Editing an antibody Fv against an HMA domain

The starting design is an antibody Fv whose heavy chain (HC) and light chain (LC) sit against a helix and neighboring loops of an HMA domain-containing protein from Pseudomonadota. All structures and binding effects described here are computed predictions, not laboratory measurements. Residues are numbered sequentially along each chain.

Target: MQLSVDDMTCQHCARAITEAVREADPAASVIVDVGAQCVTVAADVSSGVIVTTISDAGYTAVIRAG

Starting design: VH: EVKLVESGGGLVQPGGSLKLSCAASGITFSSYLMSWVRQTPEKRLEWVAYITKRGSSQYYPDTVKGRFTISRDNAKNSLYLQMSSLRSEDTAMYYCARIQRYGRSSYLMDVWGAGTTVTVSS VL: DIQMTQSPSSLSASLGGKVTITCKASQDIGKHLAWYQHKPGKGPRLLIQYANTLQPDIPSRFTGSGSGRDYSFSISNLEPEDIAIYYCLQAYSDYTFGGGTQLEIK

Backbone model:
Amino acid sequence: MQLSVDDMTCQHCARAITEAVREADPAASVIVDVGAQCVTVAADVSSGVIVTTISDAGYTAVIRAG
Amino acid sequence: EVKLVESGGGLVQPGGSLKLSCAASGITFSSYLMSWVRQTPEKRLEWVAYITKRGSSQYYPDTVKGRFTISRDNAKNSLYLQMSSLRSEDTAMYYCARIQRYGRSSYLMDVWGAGTTVTVSS
Amino acid sequence: DIQMTQSPSSLSASLGGKVTITCKASQDIGKHLAWYQHKPGKGPRLLIQYANTLQPDIPSRFTGSGSGRDYSFSISNLEPEDIAIYYCLQAYSDYTFGGGTQLEIK
């Protein structure tokens, strides 16, 4: 899935988001593009869990269609 | 009062090893990213490492990657820097610093210790 | 890697005067720019974050500005306590400090 994260504006944000997602699903694949403000996740947990996990880390994530 | 106190600096020969410690007080230590920053004799400041709150991830610039290891013991409110394969260019004052998040996305060293000196010389 | 070019490397000014220090980044850093003061025997002190936002307890005579690659820092009404080395820091990707500026008061 792809998520837009408009408040991710630096590498430190990207690292914080990656760590949070991997705490929720240690086997998740997480790709972060800071310039595009986009997070791509392949995980066994639901998209709702991923969005909540990123929200708990202090960032606002919106699921992209597709 | 938040206080960070570095220790473990000293004189070491090139190729040697040294472990620095930083004792934190006055904060909930496990709630903060922690870092090491050094000041060279030429008065340049150089970021050396930072570590996540739980210690699960560590980040380094290329200049020290593979030679230095940052670690933490949250039960002891302590931060460490294990330095190996030391070179003369590693001579510096080493500072322990807390990383604070400001607003949504600023991550900055806000509280620093007074430093501990490492001298790498024959 | 992001390089920070800080100018000047040293400067001298009169009490009550004003000084300006600049930093130029090798790429756009999105205002992820901080200013630090460093005095002997102490750790650096964070003055300004996000290019222009003063930390609590920092006097308003310290100011910061800029965006993109180009950033400025000024001290007005200079006091003897302002003798220090000043550094910019980019915090967009890892951390890179500028080369520093030694301020003297004549």
């Amino acid at each position: 899935m792809q998520l837009s994260v408009d408040d991710m504006t630096c590498q430190h944000c990207a690292r914080a988001i990656t760590e949070a997602v991997r705490e929720a699903d240690p086997a998740a694949s997480v790709i972060v593009d800071v310039g595009a403000q986009c997070v791509t996740v392949a995980a066994d947990v639901s998209s709702g869990v991923i969005v909540t996990t990123i929200s708990d880390a202090g960032y606002t994530a919106v699921i992209r269609a597709g | 009062e938040v206080k960070l106190v570095e220790s473990g600096g000293g004189l070491v020969q090139p190729g040697g090893s040294l472990k620095l410690s930083c004792a934190a007080s006055g904060i909930t230590f496990s709630s903060y990213l922690m870092s090491w920053v050094r000041q060279t004799p030429e008065k340049r400041l150089e970021w050396v490492a930072y570590i996540t709150k739980r210690g699960s991830s560590q980040y380094y610039p290329d200049t020290v990657k593979g030679r230095f290891t940052i670690s933490r013991d949250n039960a002891k409110n302590s931060l460490y820097l294990q330095m190996s394969s030391l070179r003369s260019e590693d001579t510096a004052m080493y500072y322990c610093a807390r990383i604070q998040r400001y607003g949504r996305s600023s991550y900055l060293m806000d509280v620093w210790g007074a430093g501990t000196t490492v001298t790498v010389s024959s | 890697d992001i390089q920070m070019t800080q100018s000047p490397s040293s400067l001298s000014a009169s009490l009550g005067g004003k000084v300006t220090i600049t930093c130029k980044a090798s790429q756009d850093i999105g205002k992820h720019l901080a200013w630090y003061q460093h005095k002997p025997g102490k750790g650096p002190r964070l003055l300004i974050q996000y290019a222009n936002t003063l930390q609590p307890d920092i006097p308003s005579r310290f100011t910061g500005s800029g965006s993109g690659r180009d950033y400025s820092f000024s001290i007005s009404n200079l006091e003897p306590e302002d003798i220090a080395i000043y550094y910019c820091l980019q915090a967009y990707s890892d951390y890179t400090f500028g080369g520093g500026t030694q301020l003297e008061i004549k």

Target His12 is surrounded by HC Tyr50, HC Tyr107 and LC Tyr95. LC Asp94 forms a salt bridge with target Arg15, and HC Arg54 forms another with target Glu23. Beside the helix, HC Arg101, HC Arg104 and LC His32 reach the target's loops. Each mutant is compared with its parent, the best design so far.

For the HC R104E + LC D94L mutant, binding to the target probably deteriorates sharply. In the parent, HC Arg104 rests against target Asp7 and LC Asp94 pairs with target Arg15. The mutant cannot be placed reliably, but setting acid beside acid and removing a salt bridge are both plausible costs.

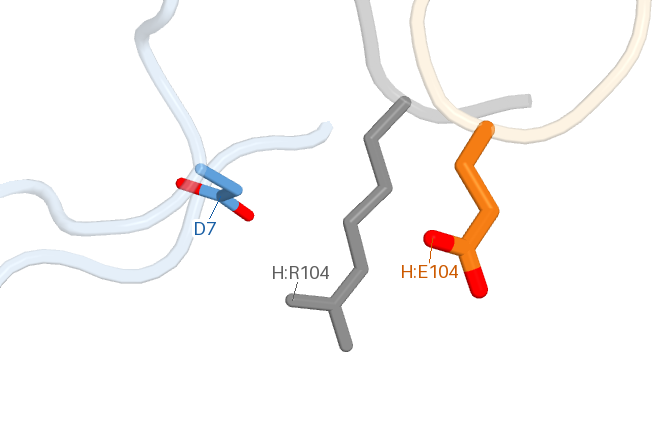
HC R104E is overlaid on the parent's pose near target Asp7, with the old side chain gray, the new one orange and the target residue blue. In every panel, a dashed line is a polar contact in that particular model; the text counts only contacts that most of the models share.

According to the structural model, HC R54W + HC Y107L + LC Y92E greatly decreases binding. The edits remove the arginine paired with target Glu23, the HC ring against target His12 and Cys13, and the LC ring against target Cys10 and Val34. No dependable binding arrangement emerges, and the losses cannot be separated.

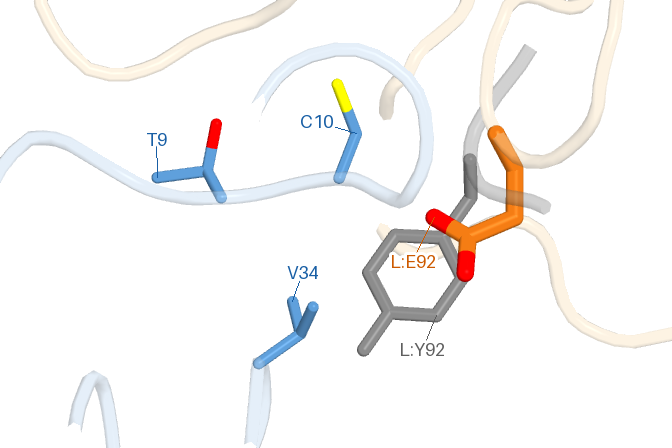
LC Y92E is shown with target Thr9, Cys10 and Val34.

After HC T52R + HC Y59N, the predicted affinity is much lower. HC Thr52 originally lies against target Glu19, and HC Tyr59 against target Arg15. The new contacts are uncertain. Arginine may be too bulky despite its complementary charge, or asparagine too small to replace the ring.

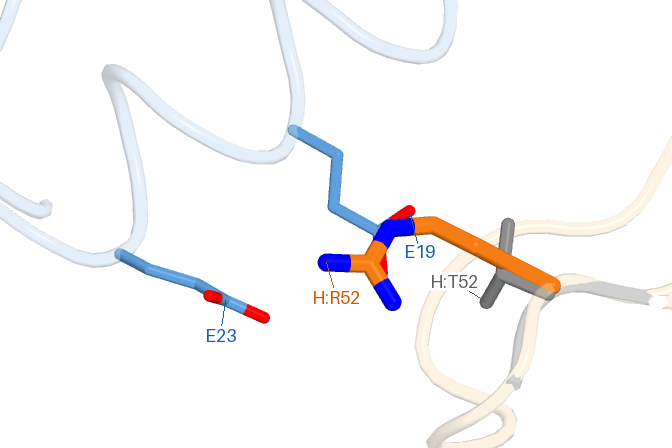
HC T52R is overlaid on the parent's pose near target Glu19 and Glu23.

If the binder undergoes HC Y50Q + HC Y107P, its complex is expected to form far less readily. Both tyrosines press on target His12 in the parent, and the model finds no convincing fit without them. Proline may also distort the third HC binding loop.

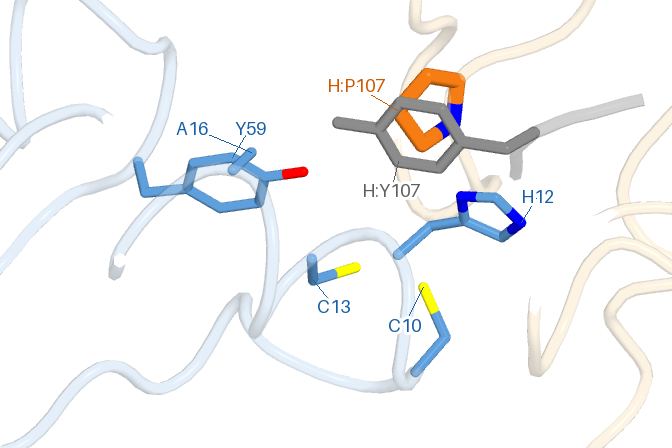
HC Y107P is shown with target Cys10, His12, Cys13 and Tyr59.

Swapped into the parent, HC R54G + HC Y59I severely impairs predicted binding. The mutant's position is unresolved, but glycine cannot keep the salt bridge to target Glu23, and branched isoleucine probably supports target Arg15 less well than a flat ring.

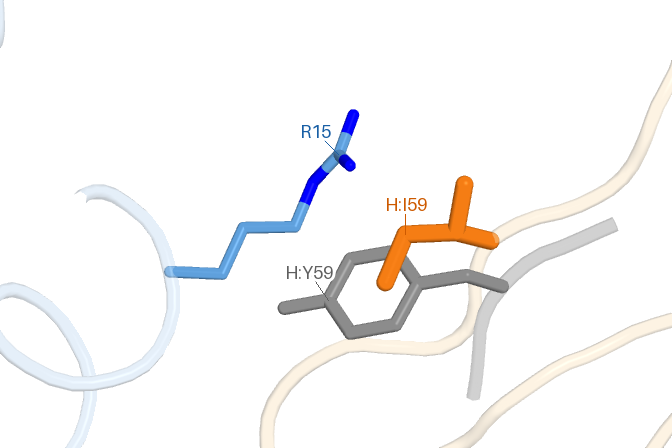
HC Y59I is shown beside target Arg15.

If the binder is given HC Y59Q + LC Y95M, it will likely bind the target worse. Flexible side chains replace the rings lying against target Arg15 and His12, respectively. Losing these rigid surfaces may matter, although the modelled complex is too uncertain to show how.

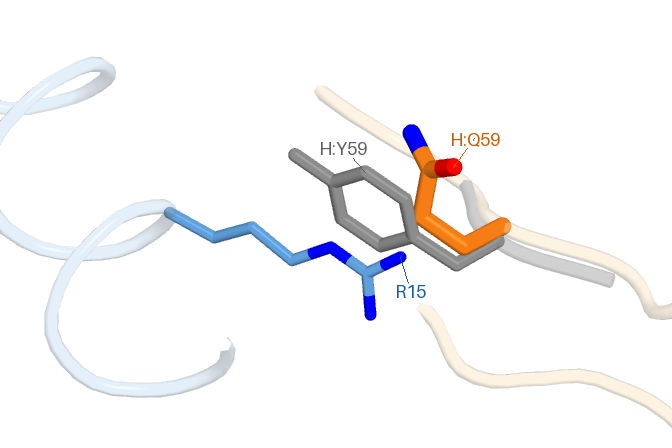
HC Y59Q is overlaid on the parent's pose beside target Arg15.

For the HC Y50L + HC Y107H mutant, binding probably deteriorates. Leucine cannot reproduce the hydrogen bonds from HC Tyr50 to target His12 and Arg15, and histidine offers target His12 and Cys13 a smaller, more polar ring. No trustworthy placement is found, and the starting design remains the parent.

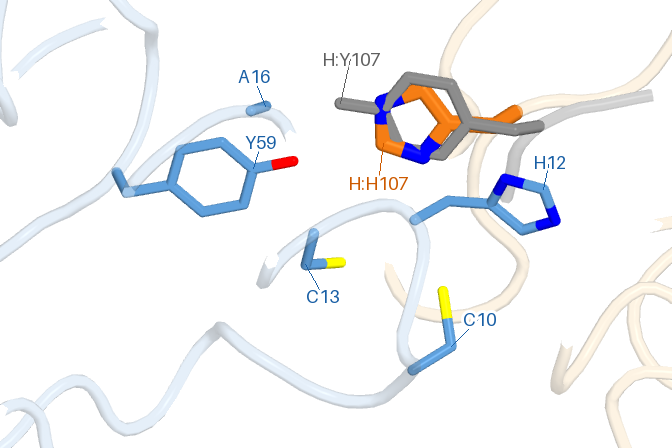
HC Y107H is shown with target Cys10, His12, Cys13 and Tyr59.

According to the structural model, HC R104G + LC Y92L increases binding. LC Leu92 keeps the packing against target Cys10 and the backbone hydrogen bond with target Gln11, suggesting that a ring is unnecessary here. Contacts with target Val34 and Asp7 disappear at the edited positions, and LC His32 leaves target Cys10. These losses do not explain the gain. Both edits are carried forward.

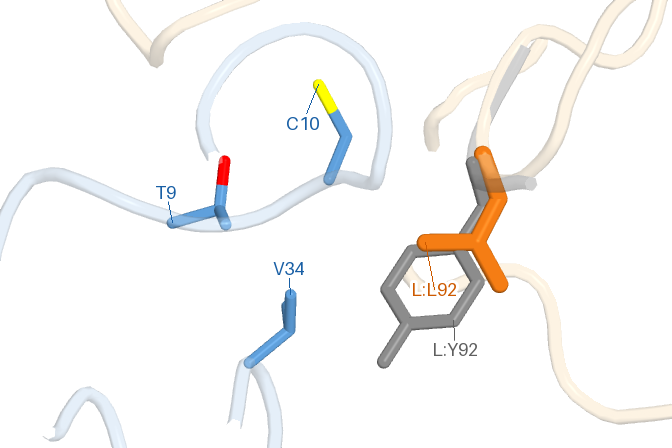
LC Y92L is shown with target Thr9, Cys10 and Val34.

After HC Y50L + HC S57D + LC S93L, the computed affinity is much lower. HC Leu50 only grazes target His12 and Arg15, where tyrosine makes hydrogen bonds, and LC Ala91 loses its backbone bond to that histidine. HC Asp57 just reaches target Arg22. LC Leu93 gains packing against target Gln11, and new hydrogen bonds form to target Glu19 and Ala57, but the losses apparently outweigh them. The parent stays.

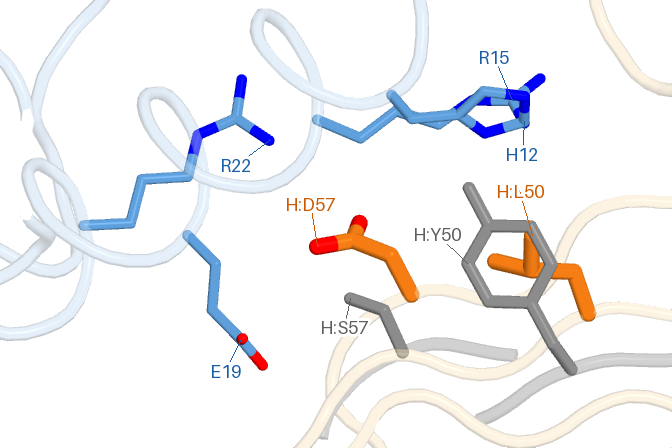
HC Y50L + HC S57D is shown with target His12, Arg15, Glu19 and Arg22.

If the binder undergoes LC A91S + LC Y95F, its complex is predicted to form more readily. LC Ser91 retains the backbone hydrogen bond to target His12, and LC Phe95 packs against the same residue as tyrosine does. The tyrosine hydroxyl therefore seems dispensable, though the unchanged contacts leave the improvement unexplained. Both edits enter the parent.

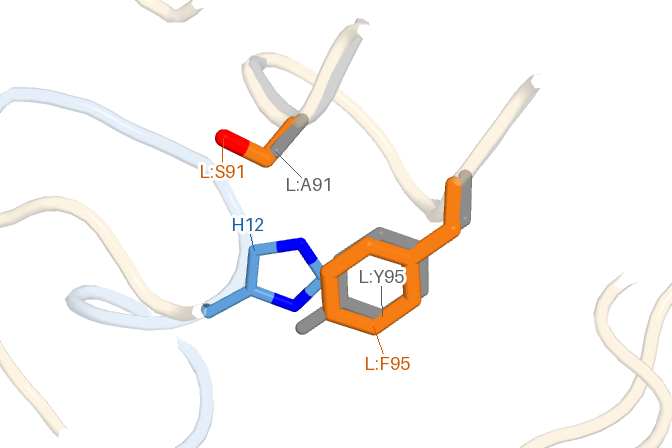
LC A91S + LC Y95F is shown around target His12.

Swapped into the parent, HC R101E + LC D94E strongly impairs modelled binding. In this parent, HC Arg101 pairs with target Asp7, bonds to the backbone of target Gly58 and leans on target Tyr59, so reversing its charge could repel the aspartate. LC Glu94 keeps its charge but may be too long for the bridge to target Arg15. The mutant's geometry is unreliable, and it is discarded.

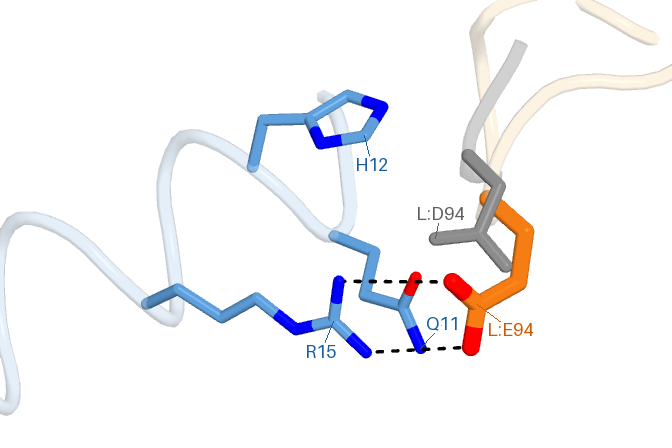
LC D94E is shown with target Gln11, His12 and Arg15.

If the binder is given HC T52S + HC S57D, it will likely bind the target better. The contacts around target Glu19 rearrange. HC Ser52 makes only slight contact where threonine packs and hydrogen-bonds, HC Ser56 loses its hydrogen bond, and HC Tyr59 gains one. HC Asp57 now packs against the glutamate despite their like charges. The new bond and packing may offset the repulsion, but the explanation is incomplete. Both edits are kept.

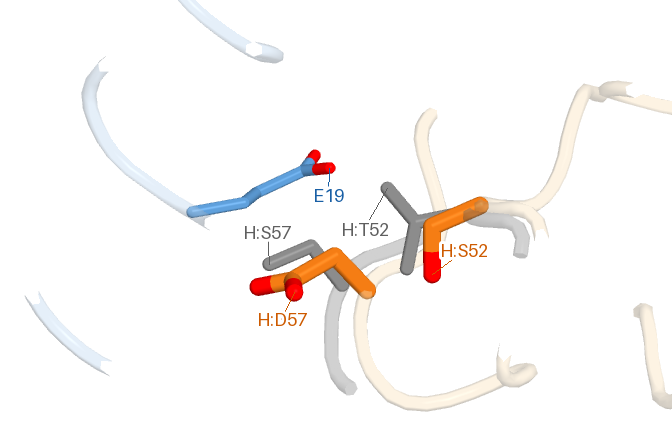
HC T52S + HC S57D is shown beside target Glu19.

For the HC R54N + HC S56H + HC Y107F mutant, binding probably persists about unchanged. HC Asn54 gives up the salt bridge to target Glu23, and HC position 56 stays out of steady contact. HC Phe107 still covers target Cys10, His12 and Cys13 but cannot hydrogen-bond to target Tyr59. Neither lost interaction appears essential in this combination. The parent is retained.

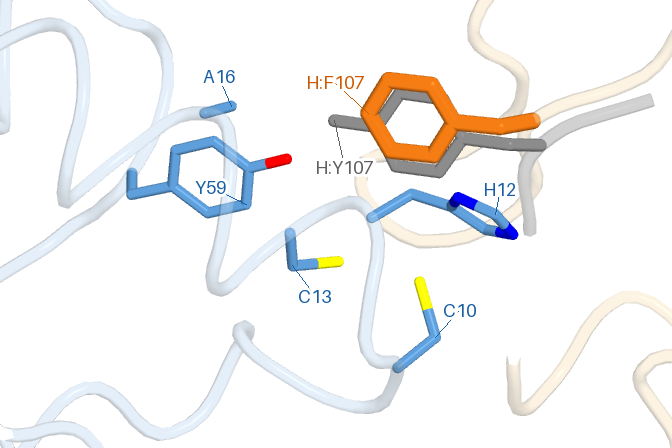
HC Y107F is shown with target Cys10, His12, Cys13 and Tyr59.

According to the structural model, HC K53P + HC Y107F + LC Q55M decreases binding. HC Phe107 again keeps its packing without the hydrogen bond, while HC Ser105 loses its bond to the backbone of target Asp7. The other edited positions make no lasting target contact before or after. Since the previous mutant tolerates phenylalanine, an indirect effect is plausible, perhaps proline straining its loop. The edits are dropped.

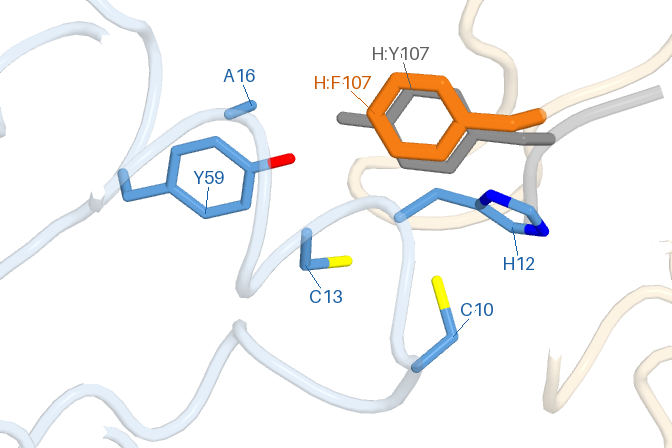
HC Y107F is shown near target Cys10, His12, Cys13, Ala16 and Tyr59.

After HC Y50V + HC S105I + HC Y107F, the expected affinity is far lower. HC Val50 no longer engages target His12 or Arg15, and HC Phe107 lacks the contacts with target Cys10 and Tyr59. HC Ile105 trades the bond to target Asp7 for a backbone bond to target Thr9. LC His32 loses a hydrogen bond to that threonine, and LC Ser91 loses its bond to target His12. As with HC Y50L, shrinking position 50 may loosen the whole histidine pocket. The parent stands.

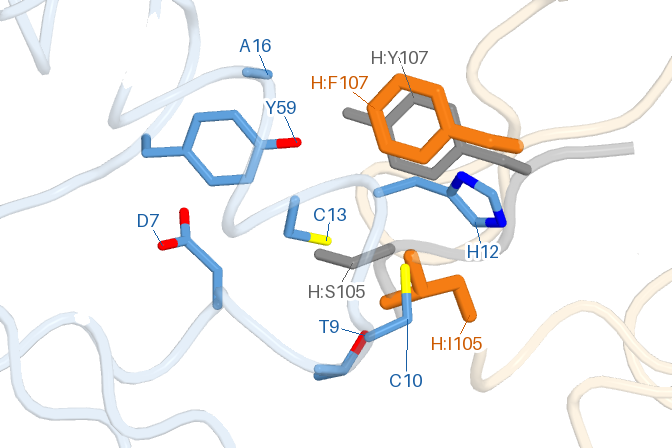
HC Y107F + HC S105I is shown with target Asp7, Thr9, Cys10, His12, Cys13 and Tyr59.

If the binder undergoes HC S56H + HC Q100K + HC G104N, its complex is predicted to form more readily. HC positions 56 and 100 have no persistent target contact in either design. HC Asn104 merely brushes target Thr9, to which glycine makes a backbone hydrogen bond, and LC His32 stops packing there. The contacts do not account for the improvement. This mutant becomes the parent.

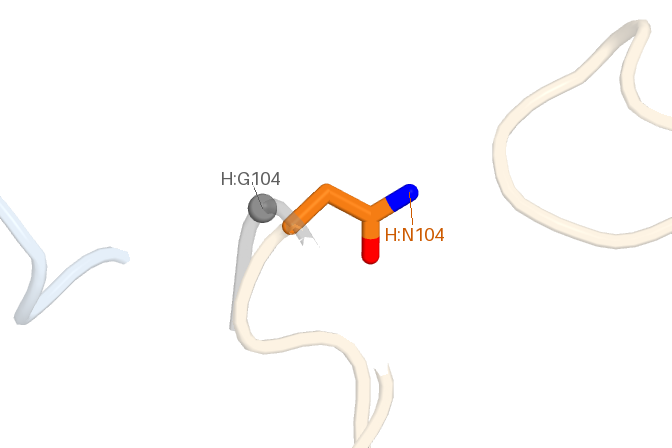
HC G104N is shown with no target residue close enough to draw.

Swapped into the parent, HC D57T + HC R101F greatly impairs predicted binding. HC Thr57 keeps the packing against target Glu19 without the like charge. HC Phe101 still lies against target Tyr59 but loses the hydrogen bond to the backbone of target Gly58, while packing against target Cys10 passes from HC Tyr107 to LC His32. Losing arginine is a reasonable suspect, consistent with the HC R101E mutant, though neither isolates it. The edits are not kept.

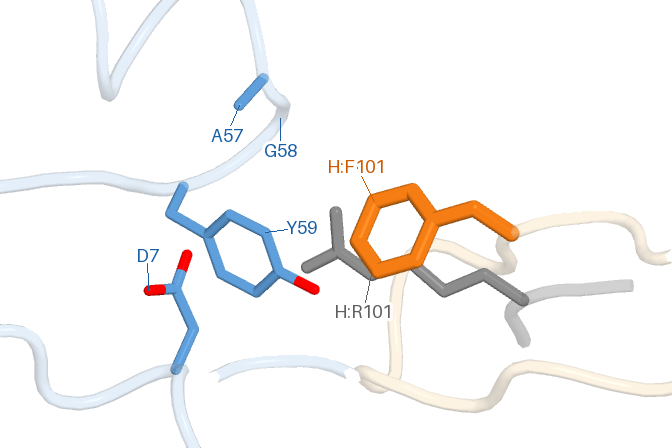
HC R101F is shown with target Asp7, Ala57, Gly58 and Tyr59.

The best design overall carries HC T52S + S56H + S57D + Q100K + R104N and LC A91S + Y92L + Y95F. It is predicted to bind far better than the starting design, and its interface is modelled with confidence.

Final design: VH: EVKLVESGGGLVQPGGSLKLSCAASGITFSSYLMSWVRQTPEKRLEWVAYISKRGHDQYYPDTVKGRFTISRDNAKNSLYLQMSSLRSEDTAMYYCARIKRYGNSSYLMDVWGAGTTVTVSS VL: DIQMTQSPSSLSASLGGKVTITCKASQDIGKHLAWYQHKPGKGPRLLIQYANTLQPDIPSRFTGSGSGRDYSFSISNLEPEDIAIYYCLQSLSDFTFGGGTQLEIK

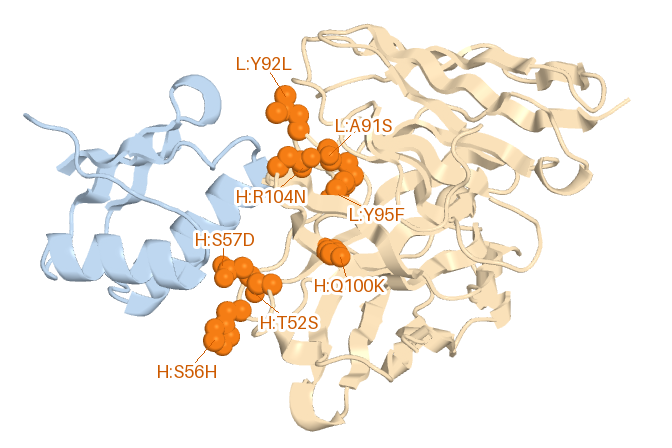
The final complex is shown with the target pale blue, the binder pale orange and the side chains that differ from the start as orange spheres.

The predictions favor an aromatic enclosure for target His12: tyrosine at HC 50, which also hydrogen-bonds to target Arg15, and six-membered rings at HC 107 and LC 95, where the hydroxyl seems less important. Around this core, they favor LC Asp94 and HC Tyr59 against target Arg15, HC Arg101 bonded to the backbone of target Gly58, and a hydrophobic residue such as leucine at LC 92 against target Cys10. Small polar residues suit HC 52 and HC 105, and glycine or asparagine suits HC 104.

Because every mutant combines edits, these preferences remain inferences. The changes to avoid appear to be stripping rings from around target His12 or Arg15, replacing HC Arg101 or LC Asp94, and placing acids near target Asp7. The predicted gains come from modest edits that leave this core in place.